Biochemist: The target is a PTS EIIB type-3 domain-containing protein from Erysipelotrichales: MIKAILVCTQGMSTNIMKMKIEEAAKNDQKELDIQAVGLDELDTYLKGTDIVILGPQIKYAEKMIREQLDKVDSQILMMCMEPADFGLMRGTVVYQKMLDCLKQQ

The starting antibody Fv has heavy (HC) and light (LC) chains, each numbered sequentially: VH: QVQLVQSGAEVKKPGASVKVSCKAFGYTSTYTLVHWVRQAPGQGLEWVGWILIPSGDSKYAQKFQGRVTMTRDTSISTAYMELSRLRSDDTAVYYCARVPLTMSSALKVVWGQGTMVTVSS VL: DIQMTQSPSSVSASVGDRVTIACRASQDIYNFLNWYQQRPGKAPQLLIYAANNLESGVPSRFSGSGSGTDFTLTINSLQPEDFATYYCQQDAYEELTFGGGTKLEIK

Computed backbone of the complex, before any changes:
Amino acid sequence: MIKAILVCTQGMSTNIMKMKIEEAAKNDQKELDIQAVGLDELDTYLKGTDIVILGPQIKYAEKMIREQLDKVDSQILMMCMEPADFGLMRGTVVYQKMLDCLKQQ
Amino acid sequence: QVQLVQSGAEVKKPGASVKVSCKAFGYTSTYTLVHWVRQAPGQGLEWVGWILIPSGDSKYAQKFQGRVTMTRDTSISTAYMELSRLRSDDTAVYYCARVPLTMSSALKVVWGQGTMVTVSS
Amino acid sequence: DIQMTQSPSSVSASVGDRVTIACRASQDIYNFLNWYQQRPGKAPQLLIYAANNLESGVPSRFSGSGSGTDFTLTINSLQPEDFATYYCQQDAYEELTFGGGTKLEIK
Repeated sequence: MIKAILVCTQGMSTNIMKMKIEEAAKNDQKELDIQAVGLDELDTYLKGTDIVILGPQIKYAEKMIREQLDKVDSQILMMCMEPADFGLMRGTVVYQKMLDCLKQQ
Repeated sequence: QVQLVQSGAEVKKPGASVKVSCKAFGYTSTYTLVHWVRQAPGQGLEWVGWILIPSGDSKYAQKFQGRVTMTRDTSISTAYMELSRLRSDDTAVYYCARVPLTMSSALKVVWGQGTMVTVSS
Repeated sequence: DIQMTQSPSSVSASVGDRVTIACRASQDIYNFLNWYQQRPGKAPQLLIYAANNLESGVPSRFSGSGSGTDFTLTINSLQPEDFATYYCQQDAYEELTFGGGTKLEIK
């Protein structure tokens, strides 16, 4: 099972993206536990997380988030979603990029 | 609900510096991003930069790079923008705007009342 | 740097009218387009984010549409409090940019 966190600040759009990524994992017959959170909730979910995916609107906090992840577990992976992928709700594209990131570990 | 209160109007001579403050009331979380936006008289809105309150990291518009510094003091919930080497075309109302870094729909983007900075000889 | 072009620069309308305001980006900004309202002597207020999502507390007579480079703000059944200046703003890239504004005046 892959455990992922999606960090963003736009609740409705982020939940739609989360659902699209979940659908992609289901179609690929993969077990995925993905949570959509704001930056204020991130610490609550970090233990046991494999990868953190940043929405493009939170990219300015990338350095701070990486430091926060490293305090918990330096092996937690991080990727930033491309603006096009979020803006066009490309859940399958984001899902595949997540798998590629996990494989390069 | 949060309210942002900015420091009072300033009159400066060319070449001086100005430091505008933006204090938050009613919301104490450091999980916010503060933008600074200015508006010259009769003109549109112009982005100056942002500061990420939890870390103090900032990004400035290229036009202001080297003349602007954004800081904050989390102990008093206050963000600052300092603009140096002032010139007459820096005359504007300077606004702060606070963007919450949460997914709560109850928290909104909030603007300060603006600070008029007049640069004249 | 991204250029944001608004049209018209001003519009005269009556209470009850439907008004549309256009915003064009010099390059693809996908759906990363926000709309702001600024009443005279007041700070701007966010109306719409991500092209078509109403900010909390914004009346449903406001709507946004478009993607890519061409965007529209629509106000249905104009009210007296809607006479203000409207700005589009992109946040798809590192530097944010605003359109030049559209002043909506009472006829």

Structural biologist: Every structure and every effect on binding here comes from computation, not experiment.

Biochemist: Which way does HC S55M, in CDR-H2, shift affinity?

Structural biologist: Sharply downward, by prediction. HC Ser55 lies against target Met64, and with methionine the complex cannot be placed reliably. The longer side chain may not fit there.

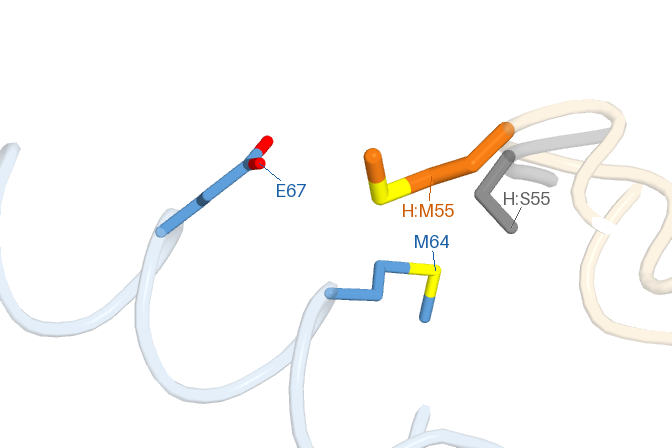
HC S55M beside target Met64 and Glu67, with the old side chain gray, the new one orange and target residues blue. The close-ups each come from a single predicted structure, whose polar contacts are dashed; the text counts only contacts that most of the models share.

Biochemist: Might a variant with HC Y31N, HC L33Y and LC Y49N bind more poorly?

Structural biologist: Yes, poorer binding is expected. In the parent's CDR-H1, HC Tyr31 meets target Leu39 and Asp40, and HC Leu33 meets target Tyr60. Framework LC Tyr49 touches target Gln10. The variant has no dependable structure, and no single edit can be blamed.

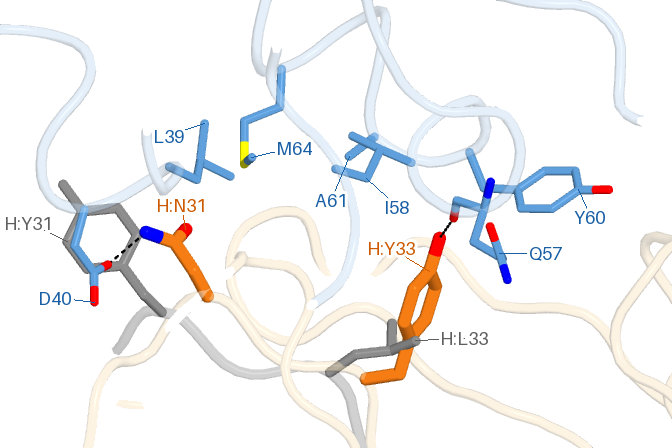
HC Y31N and L33Y near target Leu39, Asp40 and Tyr60.

Biochemist: Is the HC M103L variant, in CDR-H3, a weaker or stronger partner?

Structural biologist: Stronger, as modelled, so it becomes the parent. Leucine keeps methionine's contacts with target Gly11, Thr14, Ala36 and Val37, and trades Gly38 for Thr9. A branched, less flexible hydrophobe may suit this patch of small residues.

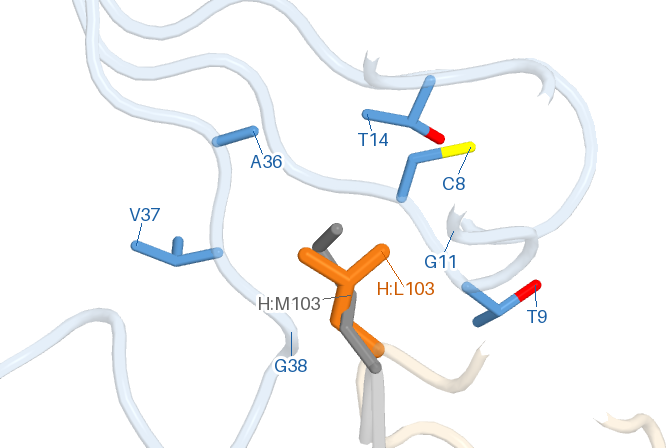
HC M103L among target Thr9, Gly11, Thr14, Ala36 and Val37.

Biochemist: Is LC E94T, in CDR-L3, harmful or helpful?

Structural biologist: Helpful, the prediction says, and it is carried forward. Glutamate has no stable contact, whereas threonine rests against target Lys59 and Tyr60. A compact, neutral side chain seems to settle there better, although HC Leu52 and HC Leu101 lose touch with Tyr60.

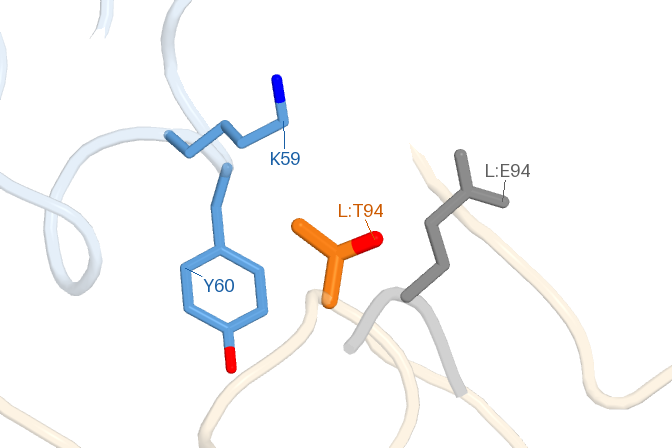
LC E94T beside target Lys59 and Tyr60.

Biochemist: Does a variant with HC T32S, L33V and D57E outperform the parent?

Structural biologist: It is predicted to, and all three edits stay. HC position 32 makes no lasting contact either way, and HC Val33 still meets target Tyr60. In CDR-H2, HC Asp57 grazes target Lys63 and Met64, while its replacement grazes Tyr60 and Lys63. HC His35 now touches and hydrogen-bonds to target Tyr60, and HC Leu52 regains that ring. Perhaps the smaller valine makes room, but the edits' effects cannot be separated.

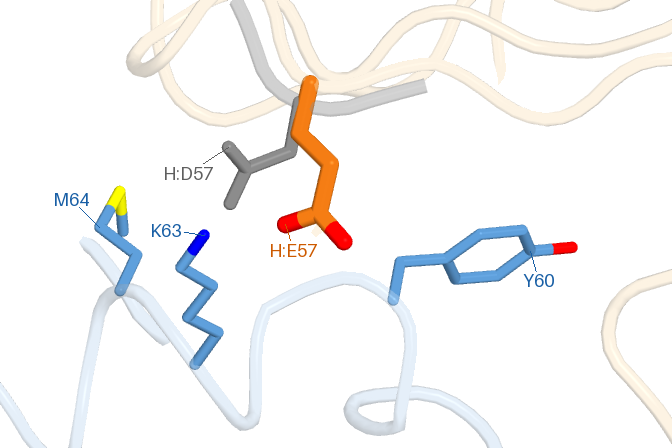
HC D57E near target Tyr60, Lys63 and Met64.

Biochemist: Rank HC V33N with LC Y30F and LC T94M against the parent. Which binds more strongly?

Structural biologist: The parent, by a wide computed margin. Each position keeps its target neighbours: Tyr60 for HC Asn33, Pro83 and Ala84 for LC Phe30 in CDR-L1, and Lys59 and Tyr60 for LC Met94. However, Tyr60 loses its hydrogen bond with HC His35 and its contact with HC Leu52. That may explain the drop, whichever edit causes it.

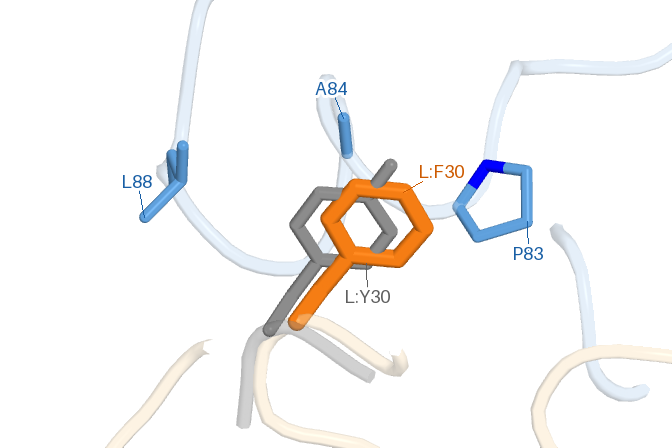
LC Y30F beside target Pro83, Ala84 and Leu88.

Biochemist: In which direction does LC N31W, in CDR-L1, move affinity?

Structural biologist: Predicted affinity drops. Asparagine touches target Gly87, and tryptophan adds Phe86 and a hydrogen bond to the Gly87 backbone. Its neighbours adjust: LC Tyr30 gains target Gly87, and LC Phe32 swaps target Pro56 for Gln57. The bulky ring may disturb the loop's fit.

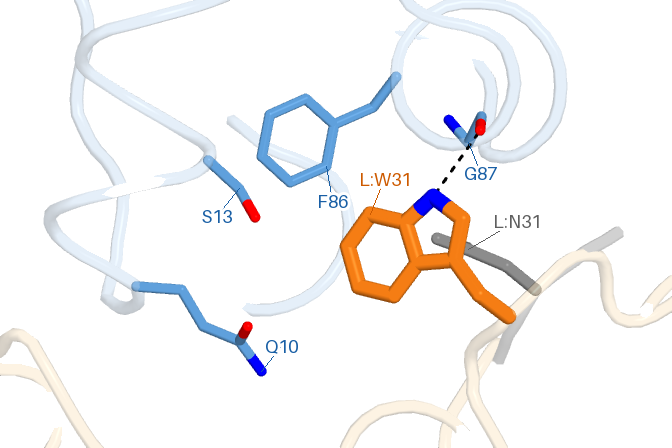
LC N31W near target Phe86 and Gly87.

Biochemist: Might LC N31E be expected to bind more poorly than the parent?

Structural biologist: Yes, it is expected to. Glutamate keeps the contact with target Gly87, while HC Leu101 loses target Ile58. The contacts offer no clear cause, though both replacements at this position are larger than asparagine.

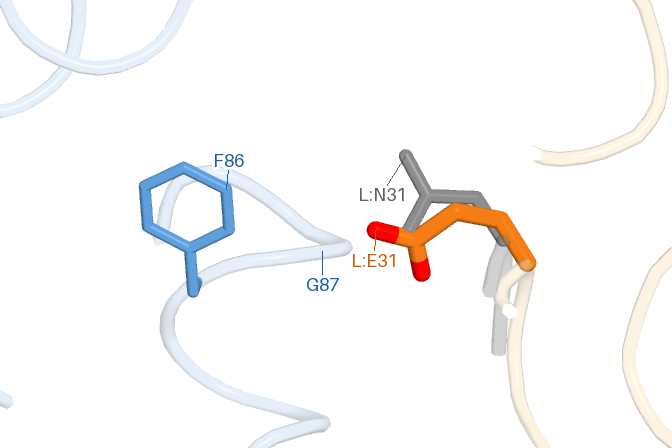
LC N31E beside target Phe86 and Gly87.

Biochemist: Does LC A50K, in CDR-L2, make a weaker or stronger partner?

Structural biologist: Much weaker, as computed. Alanine only brushes target Gln10. Lysine lies against it and hydrogen-bonds to both Gln10 and Ser13, and HC Leu107 also reaches Gln10. Confining a long, charged side chain and stripping away its water may cost more than those bonds return.

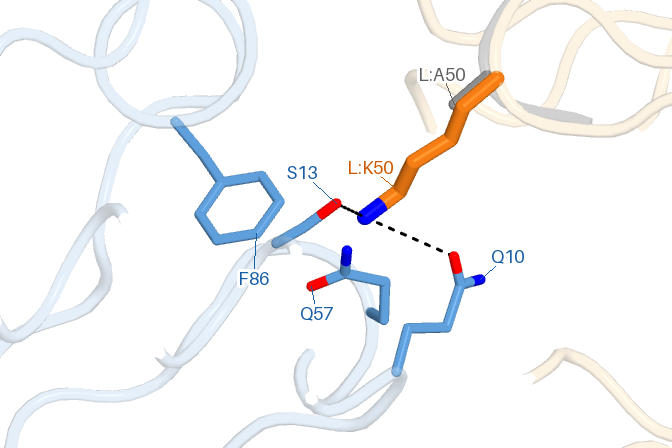
LC A50K near target Gln10 and Ser13.

Biochemist: Is combining HC L103F, HC V109T and LC T94E harmful or helpful?

Structural biologist: Very harmful, by prediction. HC Phe103 loses target Gly11, and HC position 109, in CDR-H3, has no regular contact before or after. LC Glu94 gives up target Tyr60 and scarcely reaches Lys59, and HC Leu52 also loses Tyr60. Restoring glutamate undoes an earlier gain, but this variant cannot apportion the damage.

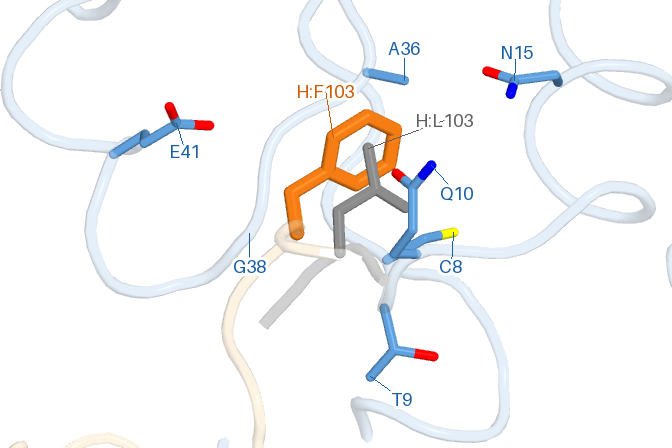
HC L103F near target Thr9, Ala36 and Gly38.

Biochemist: Is it fair to say that LC A50S outperforms the parent?

Structural biologist: No, predicted binding is on par, so alanine stays. Serine turns the faint contact with target Gln10 into a hydrogen bond, which may merely replace one with water. A small side chain appears tolerated where lysine is not.

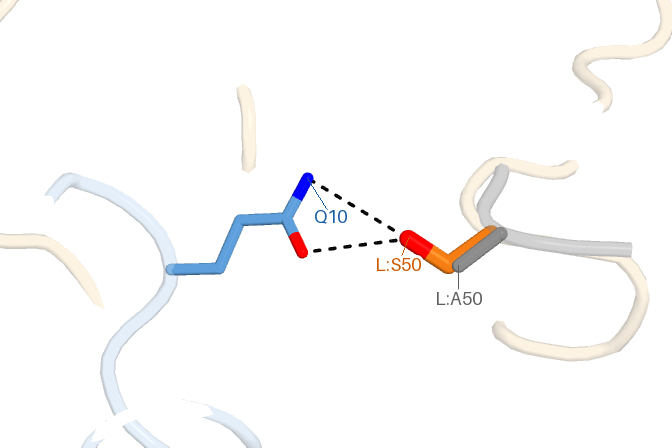
LC A50S beside target Gln10.

Biochemist: Which ranks higher, HC L52M in CDR-H2 or the parent?

Structural biologist: The parent is predicted to bind far more strongly. Leucine spans target Tyr60, Ala61 and Met64, but methionine misses Met64. HC Ser55 loses Met64 too, and LC Thr94 loses target Lys59 and Tyr60. Leucine's branched shape may support packing across both chains, which a new contact between LC Phe32 and target Gln57 seemingly cannot replace.

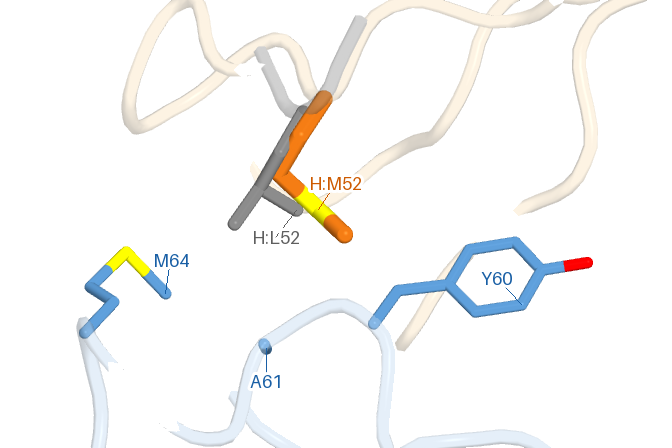
HC L52M beside target Tyr60, Ala61 and Met64.

Biochemist: Predict how HC L101Y, in CDR-H3, shifts affinity.

Structural biologist: A steep fall is expected. HC Leu101 nestles against target Leu39 and Ile58, with a main-chain hydrogen bond to Leu39. Tyrosine yields no trustworthy binding arrangement, perhaps because its ring is too large for this hydrophobic spot.

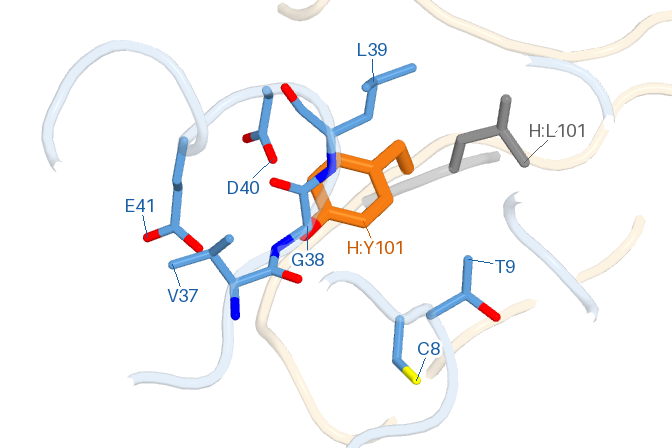
HC L101Y laid onto the parent's pose, near target Thr9, Leu39 and Asp40.

Biochemist: Might LC Y30V bind more poorly?

Structural biologist: No, similar binding is expected, and the parent keeps tyrosine. The ring covers target Pro83 and Ala84, while valine meets Ala84, Gly87 and Leu88. Elsewhere, HC Leu103 loses target Ala36. One patch of packing seems to substitute for another.

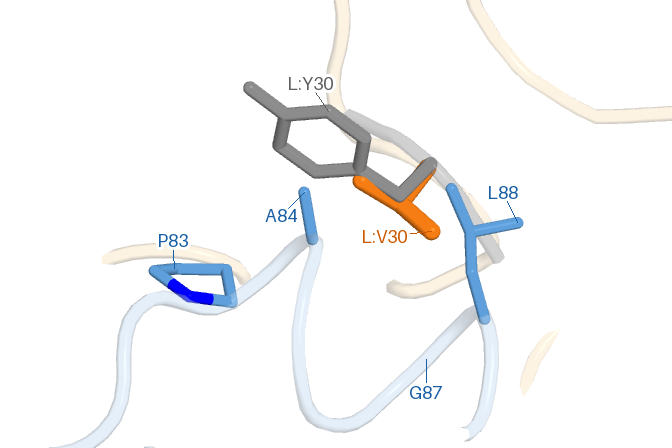
LC Y30V among target Pro83, Ala84, Gly87 and Leu88.

Biochemist: Is the variant with LC T94E alone a weaker or stronger partner?

Structural biologist: Far weaker, as modelled. Threonine's contacts with target Lys59 and Tyr60 vanish, and glutamate forms no lasting salt bridge despite the nearby lysine. This edit could account for the drop seen together with HC L103F and HC V109T, leaving their effects uncertain.

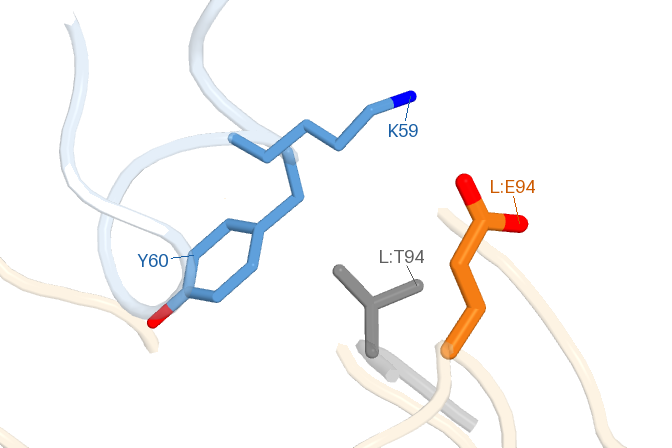
LC T94E near target Lys59 and Tyr60.

Biochemist: Is HC L101I harmful or helpful?

Structural biologist: Severely harmful, the prediction suggests. Leucine's packing on target Leu39 and Ile58 gives way to a complex that cannot be modelled with confidence. Isoleucine is the same size but branches nearer the backbone, where the hydrogen bond to Leu39 forms. Together with tyrosine, this points to shape mattering beyond hydrophobicity.

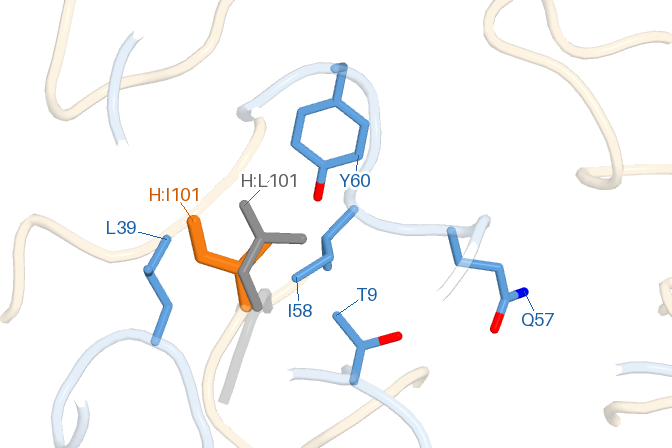
HC L101I near target Leu39, Ile58 and Tyr60.

Biochemist: Does LC T94W outperform the parent?

Structural biologist: No, it is predicted to underperform. Tryptophan keeps target Tyr60 but loses Lys59, so compact threonine seems the better fit against that pair.

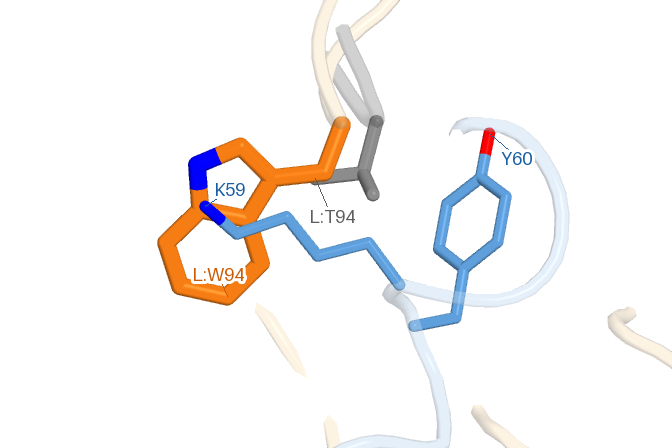
LC T94W beside target Lys59 and Tyr60.

Biochemist: Which design is best overall?

Structural biologist: The one carrying HC T32S, L33V, D57E and M103L with LC E94T. Its interface is confidently modelled, and its predicted binding is far better than the starting design's. Its sequence is: VH: QVQLVQSGAEVKKPGASVKVSCKAFGYTSTYSVVHWVRQAPGQGLEWVGWILIPSGESKYAQKFQGRVTMTRDTSISTAYMELSRLRSDDTAVYYCARVPLTLSSALKVVWGQGTMVTVSS VL: DIQMTQSPSSVSASVGDRVTIACRASQDIYNFLNWYQQRPGKAPQLLIYAANNLESGVPSRFSGSGSGTDFTLTINSLQPEDFATYYCQQDAYTELTFGGGTKLEIK

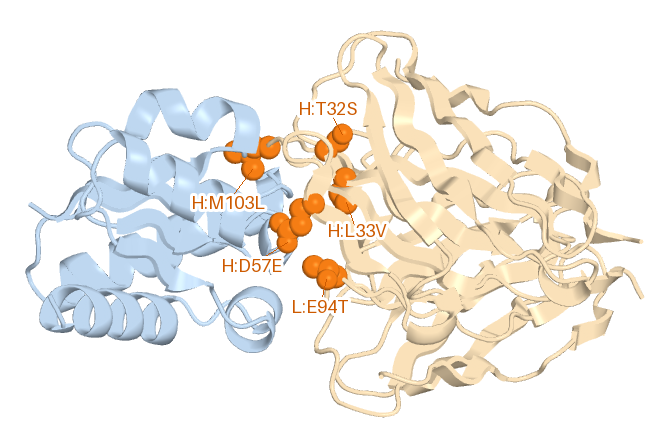
The final complex, with the target pale blue, the binder pale orange and side chains that differ from the start as orange spheres.

Biochemist: What does this target want from a binder?

Structural biologist: The predictions favor two leucines in CDR-H3: HC Leu101 against target Leu39 and Ile58, and HC Leu103 on the patch around target Thr14 and Val37. Backbone hydrogen bonds join HC Leu101 to target Leu39, and HC Ser104 to target Thr9 and Gly11.

They also favor surrounding target Tyr60 with hydrophobic HC Val33, Trp50 and Leu52, a hydrogen bond from HC His35, and compact, neutral LC Thr94. Aromatic LC Phe32 covers target Pro56, Pro83 and Phe86, while LC position 30 accepts tyrosine or valine.

They disfavor larger side chains at HC Ser55, LC Asn31 and LC Ala50, reshaping HC Leu52 or HC Leu101, and glutamate or tryptophan at LC position 94. Extra hydrogen bonds alone do not ensure better predicted binding, and close fit appears to count for more.